The target is a bacterial YCII-related domain-containing protein.

Target sequence: MSRYRLVVLSEPTAGKEDEYNEWYDQQHLGDLVAVDGIESAQRFRRVDGLPSEAAQVAPQRYLALYEIETDNIEDVLGDLMKRAGTTAMPISEALDLANATPWVFEEIGEPRKSEPPVS

Starting antibody Fv, with each chain numbered sequentially: VH: EVQLQQSGPELVKPGASVKISCKASGYTFTNTAINWVKQSHGKNLEWIGLIFPYDGKTRYNQKFKGKATLTVDKSSRTAYMELLSLTSEDSAVYYCARGIFLVGLFDVWGAGTTVTVSS VL: DIQMTQTTSSLSASLGDRVTISCRASQDEDLAVHWYQQKPDGTVNLLIFYSSKKHSGVPSRFSGSGSGTDYSLTISNLEQEDIATYFCQQGDWDYVTFGGGTKLEIK

Predicted complex (target, then binder):
Amino acid sequence: MSRYRLVVLSEPTAGKEDEYNEWYDQQHLGDLVAVDGIESAQRFRRVDGLPSEAAQVAPQRYLALYEIETDNIEDVLGDLMKRAGTTAMPISEALDLANATPWVFEEIGEPRKSEPPVS
Amino acid sequence: EVQLQQSGPELVKPGASVKISCKASGYTFTNTAINWVKQSHGKNLEWIGLIFPYDGKTRYNQKFKGKATLTVDKSSRTAYMELLSLTSEDSAVYYCARGIFLVGLFDVWGAGTTVTVSS
Amino acid sequence: DIQMTQTTSSLSASLGDRVTISCRASQDEDLAVHWYQQKPDGTVNLLIFYSSKKHSGVPSRFSGSGSGTDYSLTISNLEQEDIATYFCQQGDWDYVTFGGGTKLEIK
């Protein structure tokens, strides 16, 4: 089995941010992890107000990261495509679908963790 | 502006092959699949298959395996479809269309290429 | 394989009418159904995606609905520019199917 990340940057439809967050948190993440091979889902919000020297600003305000473990990434993504827009995975009008940008990355090593401080 | 520009009409003999083109502009060519669709008798639409321009991977409708071959040239941002062993049943209008990654819909279509197989 | 059937191949209506175009799936599965408009010159445009969501720039008189085996496209207050053939579609990476199309004419 190989491990992957599905990385989705997305934006709420103008004026529907509360509806977007409610749908994402209450419905969408659960529908995603129901896909065989998607092991976990977590959402993040863009940090605003950083100096431009410190970070580039993503065009979308929200990120969702999905952990995938599978022998065939195309089967997982194909299953996701079949479910999207159906009752198994409703897509809210509060999601600006044209402004959603998904990427898929393969894991190429073990996580490196910081060492505990020496006392 | 996203555009798909298809090659002009083709008149071909039975038993020959034909290769038609679909040149993309106005977006990052490698980010989306190019789909091909056959329209028979000005009416019925049939999906032929798709190609991912990044790596050239293809998926075919089983009906068109052995009939159609899909390729891309990334440097010219052009997708191609070759039709083999032509018969009068292959006379149709052929469309290319952009499929949004992980969304099973076609948001931009070419103008179509008419292929006429003379009997 | 899921087949999409549009039993009405041709439909005439008057300006200002409400028109409903039907699309039936061969299996009772909840589908993501999309609708396309093909103008007489052959130009194809996406109208409705995910069964009920309007694509950017689509007039408010167009709407989509359905679940299970039955899906529909509704045009309220029919206009001259709506002369076209309308196709439903479903599918994924491995298999895409279209309905047979419904040609709409204004009488």

All structures and binding outcomes here are computed, and none is measured in an experiment.

What happens when the starting design takes VH N31Q, VH L105F and VL G91S?

Prediction: Affinity rises, and all three mutations are kept. In CDR-H3, F105 reaches target L97, which the leucine did not, plausibly adding hydrophobic burial. S91 in CDR-L3 grazes target M81, while VH position 31 stays clear of the target. Elsewhere, VH L102 loses target M81 and VL D30 fits less closely against target T87. No single mutation can claim the gain.

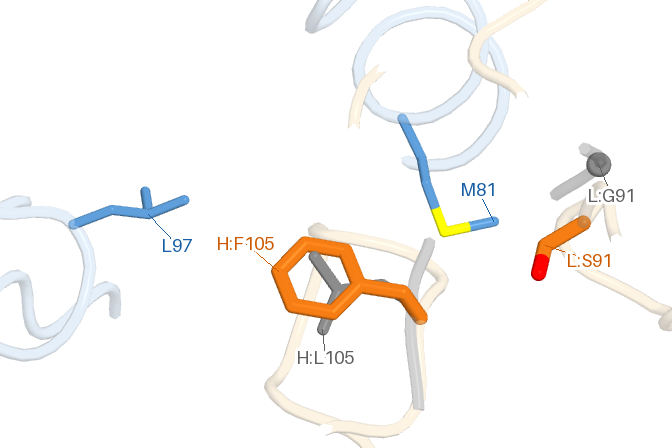
VH L105F and VL G91S beside target M81 and L97, with old side chains gray, new ones orange and target residues blue. Each close-up shows one of several predicted models, with close polar atoms joined by dashes; only those that persist from model to model count as bonds in the text.

How do VH F101L and VH L102Y affect the best design so far?

Prediction: Affinity falls sharply, and the pair is dropped. In CDR-H3, F101 lies against target P102 and V104, and VH L102 against target L77. The variant has no reliable placement on the target. Shrinking one side chain while enlarging its neighbour may spoil the fit to this hydrophobic patch.

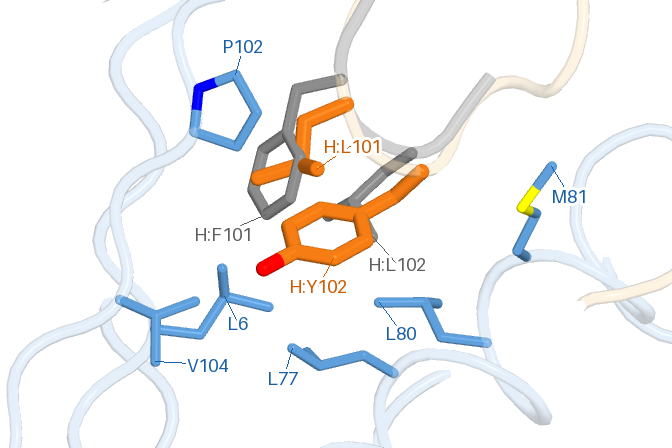
VH F101L and L102Y with target L77, M81, P102 and V104.

What comes of VL F49R with VL D94R?

Prediction: A large fall in affinity rules this step out, and the docking becomes uncertain. Framework residue F49 rests on target L97, a greasy partner poorly suited to a charged group. D94 in CDR-L3 sits near the like charge of target E74, so arginine there looks attractive, but the pair shows no benefit.

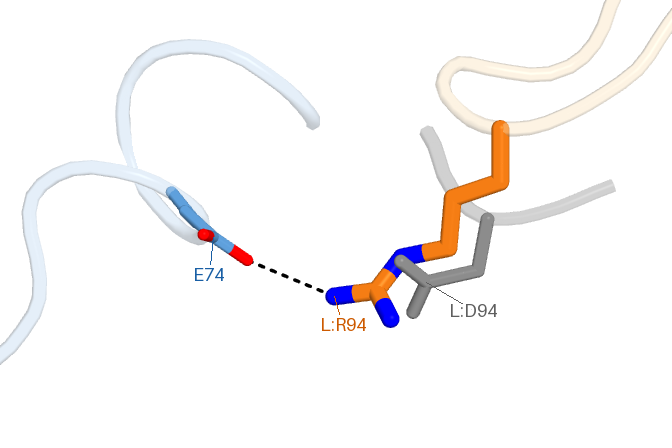
VL D94R near target E74.

And VL D30H together with VL S91N?

Prediction: Affinity drops steeply, so neither is kept. D30 in CDR-L1 leans on target T86 and hydrogen bonds to target T87, whereas histidine only brushes target K82 and T86. N91 grazes target M81 just as serine does. The lost hydrogen bond may matter, though the extra bulk at VL 91 could contribute too.

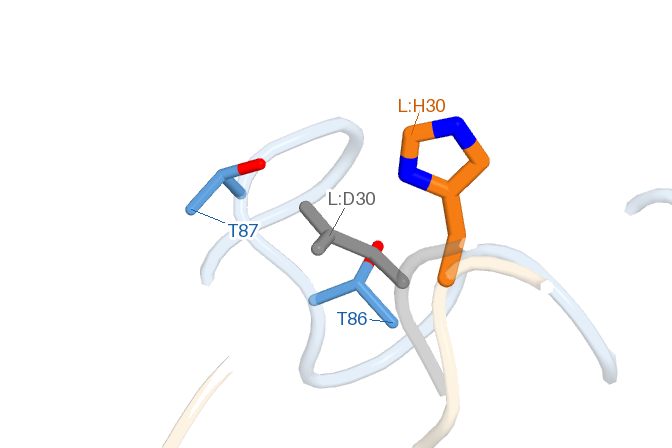
VL D30H beside target T86 and T87.

Where do VL V33A, VL K53M and VL D94T lead?

Prediction: Affinity holds about level, and the best design so far stays. In CDR-L2, K53 hydrogen bonds to the backbone of target I91, while methionine instead lies against target I91 and E93. T94 removes the like charge near target E74, and VL position 33 is out of contact either way. VL L31 gains target K82, but VL D30 loses its bond to target T87. Gains and losses may cancel, or each may be small.

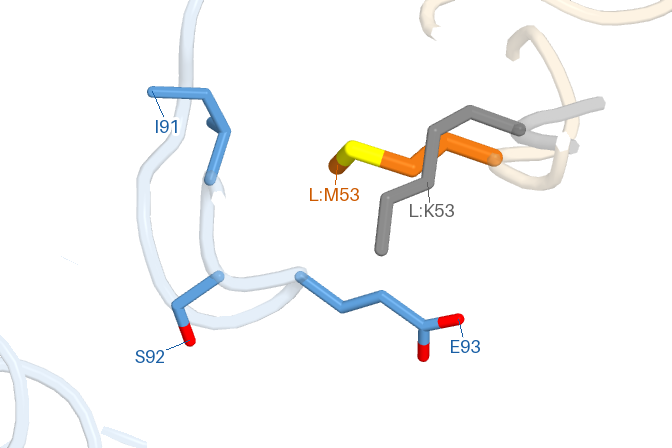
VL K53M with target I91, S92 and E93.

What does VH L102V do on its own?

Prediction: Affinity falls a long way, and leucine stays. L102 reaches L77 on the target's helix, but the shorter valine merely skims target M81. VH F101 also loses target V104, and VL W93 no longer rests against target E74. Hydrophobic character alone is evidently not enough here, and leucine's reach seems to support the surrounding contacts.

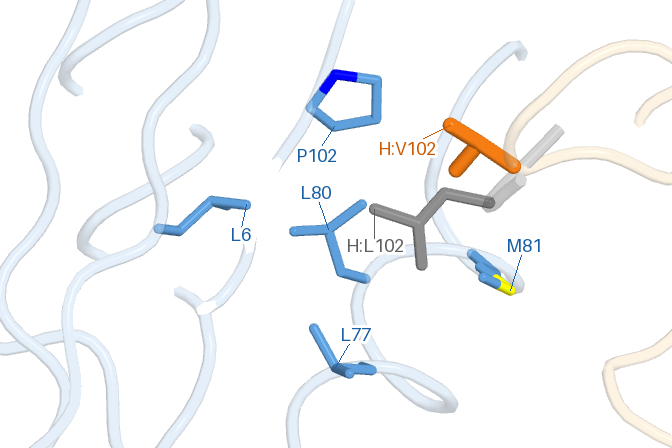
VH L102V among target L77, L80, M81 and P102.

How does the design respond to VH F101L plus VL L31G?

Prediction: The step is discarded after a steep fall in affinity, with no dependable model of the complex. The F101 ring covers target P102 and V104, while L31 in CDR-L1 only just meets target T86. Losing the ring is a plausible cause, but glycine could also loosen CDR-L1.

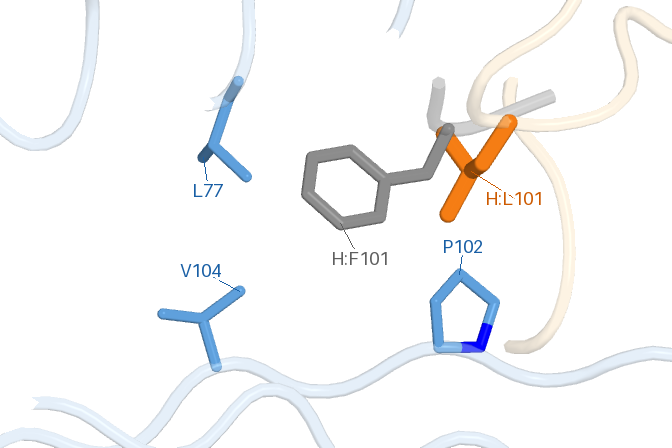
VH F101L with target L77, P102 and V104.

What about VH R59L alone?

Prediction: Affinity falls, so arginine is retained. This CDR-H2 residue forms a salt bridge with target E74 in the starting design, but in the best design so far it makes no lasting contact, and neither does leucine. The salt bridge from VL E29 to target K82 disappears. Local contacts do not explain the result, although a positive charge near target E74 may help at a distance.

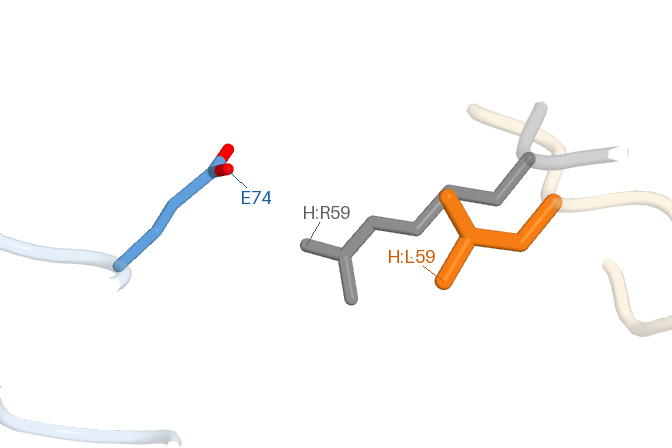
VH R59L near target E74.

What follows from combining VH F101L, VL D92L and VL W93G?

Prediction: Affinity falls heavily, no trustworthy binding arrangement emerges, and the set is dropped. In CDR-L3, D92 forms a salt bridge with target K82. W93 hydrogen bonds to target E74 and stretches along target E74, L77, G78 and M81. Leucine cannot pair with a charge and glycine has no side chain, so this step probably strips the hold on the helix while also removing the VH F101 ring.

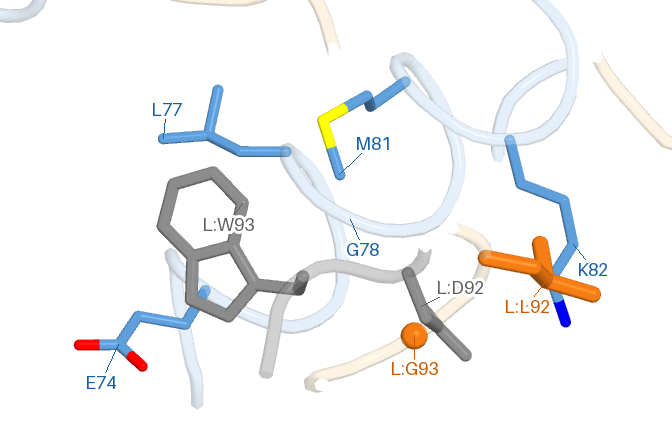
VL D92L and W93G, laid onto the earlier design's pose, with target E74, L77, G78, M81 and K82.

How do VH F101L, VH L102V and VL D92E fare together?

Prediction: Affinity is far lower, and none is carried forward. L101 keeps target P102 but loses target V104, V102 makes no stable contact, and VH V103 slips off target L97. E92 keeps its negative charge yet gives up the salt bridge to target K82, only grazing target M81. Since L102V is very costly alone, the other mutations' share is unclear.

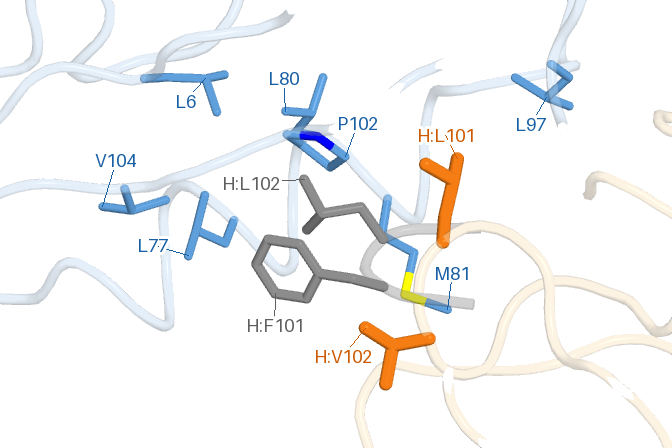
VH F101L and L102V with target L77, L97, P102 and V104.

What is the effect of VH V103R?

Prediction: Affinity rises, making this the best design so far. Valine at this CDR-H3 position simply touches target L97. Arginine preserves that contact and adds hydrogen bonds to the backbone of target L97 and A100, while VH F101 gains target L77. Arginine probably suits this loop because its long stem can lie against leucine as its tip donates bonds to exposed carbonyls.

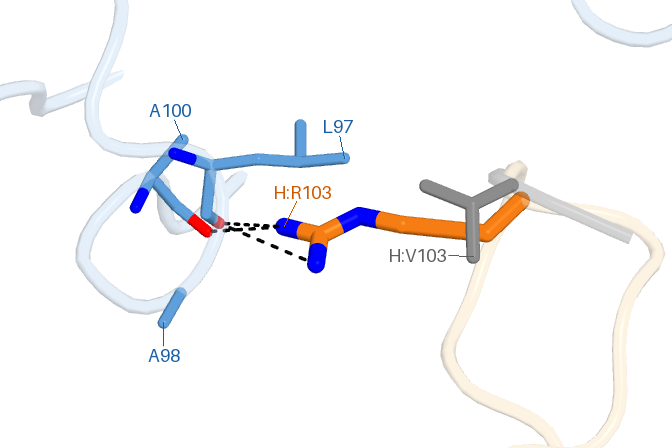
VH V103R beside target L97, A98 and A100.

What happens with VH F52E, VH I100R and VL L31R?

Prediction: Affinity plunges, the binder's placement turns doubtful, and the mutations are set aside. F52 in CDR-H2 and I100 in CDR-H3 have no regular contact with the target, and VL L31 only brushes target K82 and T86. So little direct contact cannot explain the loss. Replacing hydrophobic residues with charges may disturb the loops' shapes.

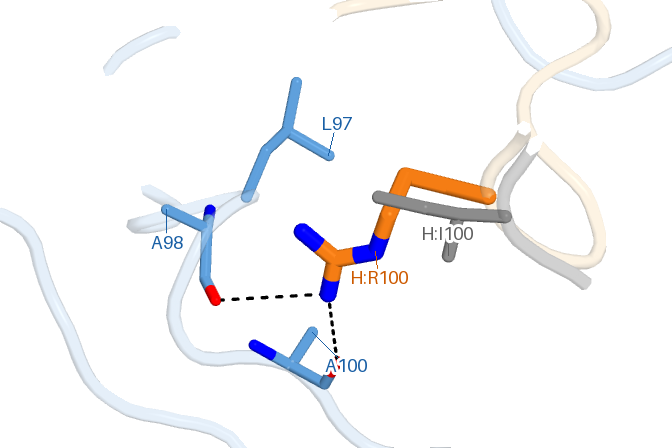
VH I100R with target L97, A98 and A100.

How about VH F101V, VH R103I and VL Y50E?

Prediction: A large fall in affinity leaves the best design so far in place, and the complex cannot be modelled with confidence. Valine is much smaller than F101, which spans target L77, P102 and V104. Isoleucine cannot make the side-chain hydrogen bonds of R103. In CDR-L2, glutamate puts a charge where Y50 covers nonpolar target A84, G85 and I91. Any of these could be responsible.

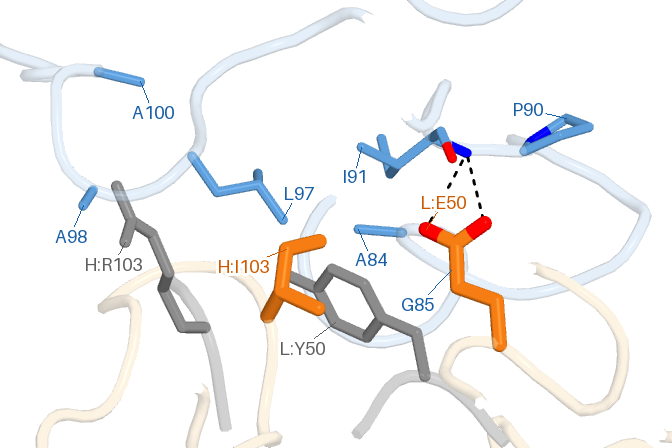
VL Y50E and VH R103I with target A84, G85, I91, L97 and A100.

What do VL D92I and VL W93M bring?

Prediction: They bring a steep fall in affinity and an uncertain docking, and are not kept. D92 now only grazes target M81 and K82, while W93 still lines the helix and hydrogen bonds to target E74. Methionine has neither tryptophan's broad face nor its NH donor, making W93M the likelier cause, though it is not tested alone.

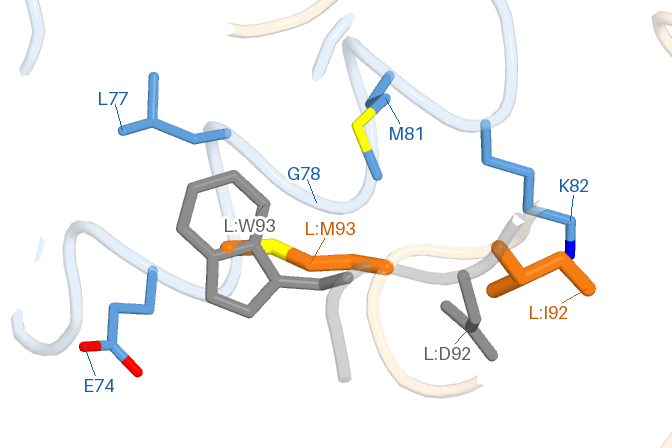
VL D92I and W93M with target E74, L77, G78, M81 and K82.

Where does VH P53L with VL K53R take the design?

Prediction: Affinity rises, and both join the best design so far. VL K53 has a salt bridge to target E93 and both touches target I91 and bonds to its backbone, whereas arginine just lies against target E93. VH position 53, in CDR-H2, stays off the target, but VH Q31 gains a hydrogen bond to the backbone of target P102. The mutated residues' own contacts do not explain the gain. Removing proline may let the neighbouring CDR-H1 settle differently.

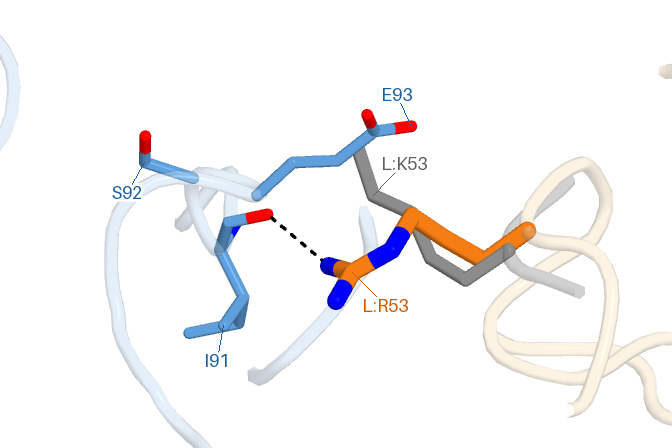
VL K53R beside target I91, S92 and E93.

What results from VH L102F and VL Y50F?

Prediction: Affinity falls sharply, so both are dropped. F102 keeps leucine's contacts with target L77 and P102 and adds target L6 and L80. F50 keeps target G85 and I91 but loses target A84. VL D30 and A32 gain packing on target T87 and G85 respectively, while VL W93 loses its hydrogen bond to target E74. More contact need not mean a better fit: the ring at VH 102 may displace its neighbours, or the tyrosine hydroxyl may matter.

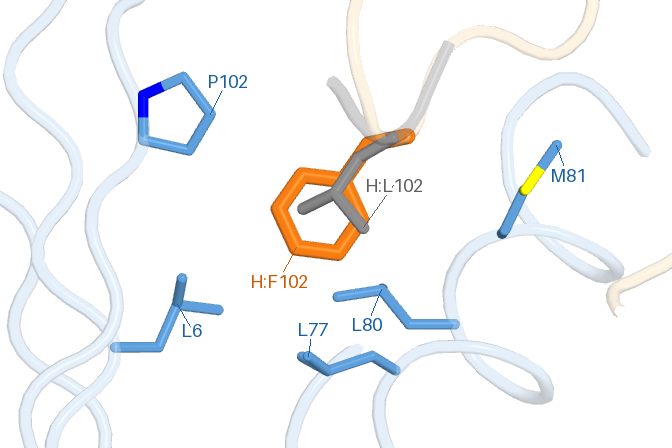
VH L102F among target L6, L77, L80, M81 and P102.

How does VH R103I work alongside VL Y50N?

Prediction: Affinity is much reduced, no convincing bound position is found, and the pair is discarded. Isoleucine gives up arginine's bonds to the backbone of target L97 and A100. Asparagine is small and polar, unlike the ring that covers target A84, G85 and I91. The two effects cannot be separated.

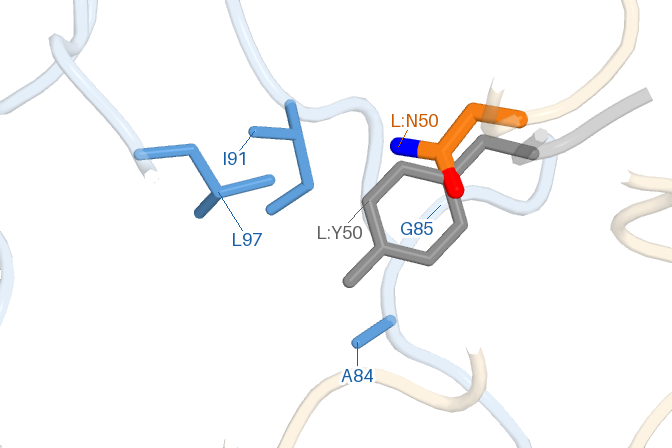
VL Y50N with target A84, G85, I91 and L97.

Which design comes out best overall?

It carries VH N31Q, P53L, V103R and L105F with VL K53R and G91S. Its predicted affinity is far higher than the starting design's, and its interface is modelled with confidence.

Final sequence: VH: EVQLQQSGPELVKPGASVKISCKASGYTFTQTAINWVKQSHGKNLEWIGLIFLYDGKTRYNQKFKGKATLTVDKSSRTAYMELLSLTSEDSAVYYCARGIFLRGFFDVWGAGTTVTVSS VL: DIQMTQTTSSLSASLGDRVTISCRASQDEDLAVHWYQQKPDGTVNLLIFYSSRKHSGVPSRFSGSGSGTDYSLTISNLEQEDIATYFCQQSDWDYVTFGGGTKLEIK

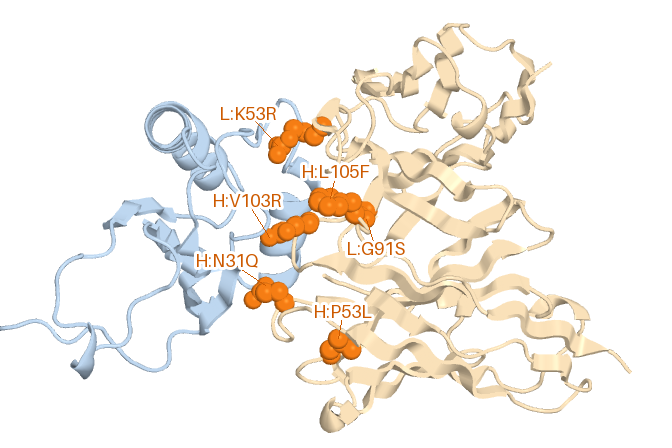
The final complex, with the target pale blue, the binder pale orange and side chains that differ from the start as orange spheres.

What does this target want from a binder?

The predictions favor closely fitted hydrophobic side chains in CDR-H3: phenylalanine at VH 101 over target P102 and V104, and leucine at VH 102 against target L77 and P102. Around target L97 they favor phenylalanines at VH 105 and VL 49, plus arginine at VH 103 to bond with the loop's backbone. V103R is the only gain traced to a single mutation.

The favored design also lays VL W93 along the target's helix from E74 to M81, and VL Y50 over target A84, G85 and I91. Polar groups complete the interface: VL E29 and D92 pair with target K82, VL D30 bonds to target T87, and VH Q31 bonds to the backbone of target P102. VL R53 rests against target E93.

The predictions argue most directly against shortening VH L102 to valine or swapping VH R59 for leucine. They also disfavor replacing VH F101, VL Y50 or VL W93, putting a ring at VH 102, and adding charges at hydrophobic positions in or beside the interface, though that evidence comes from combined mutations.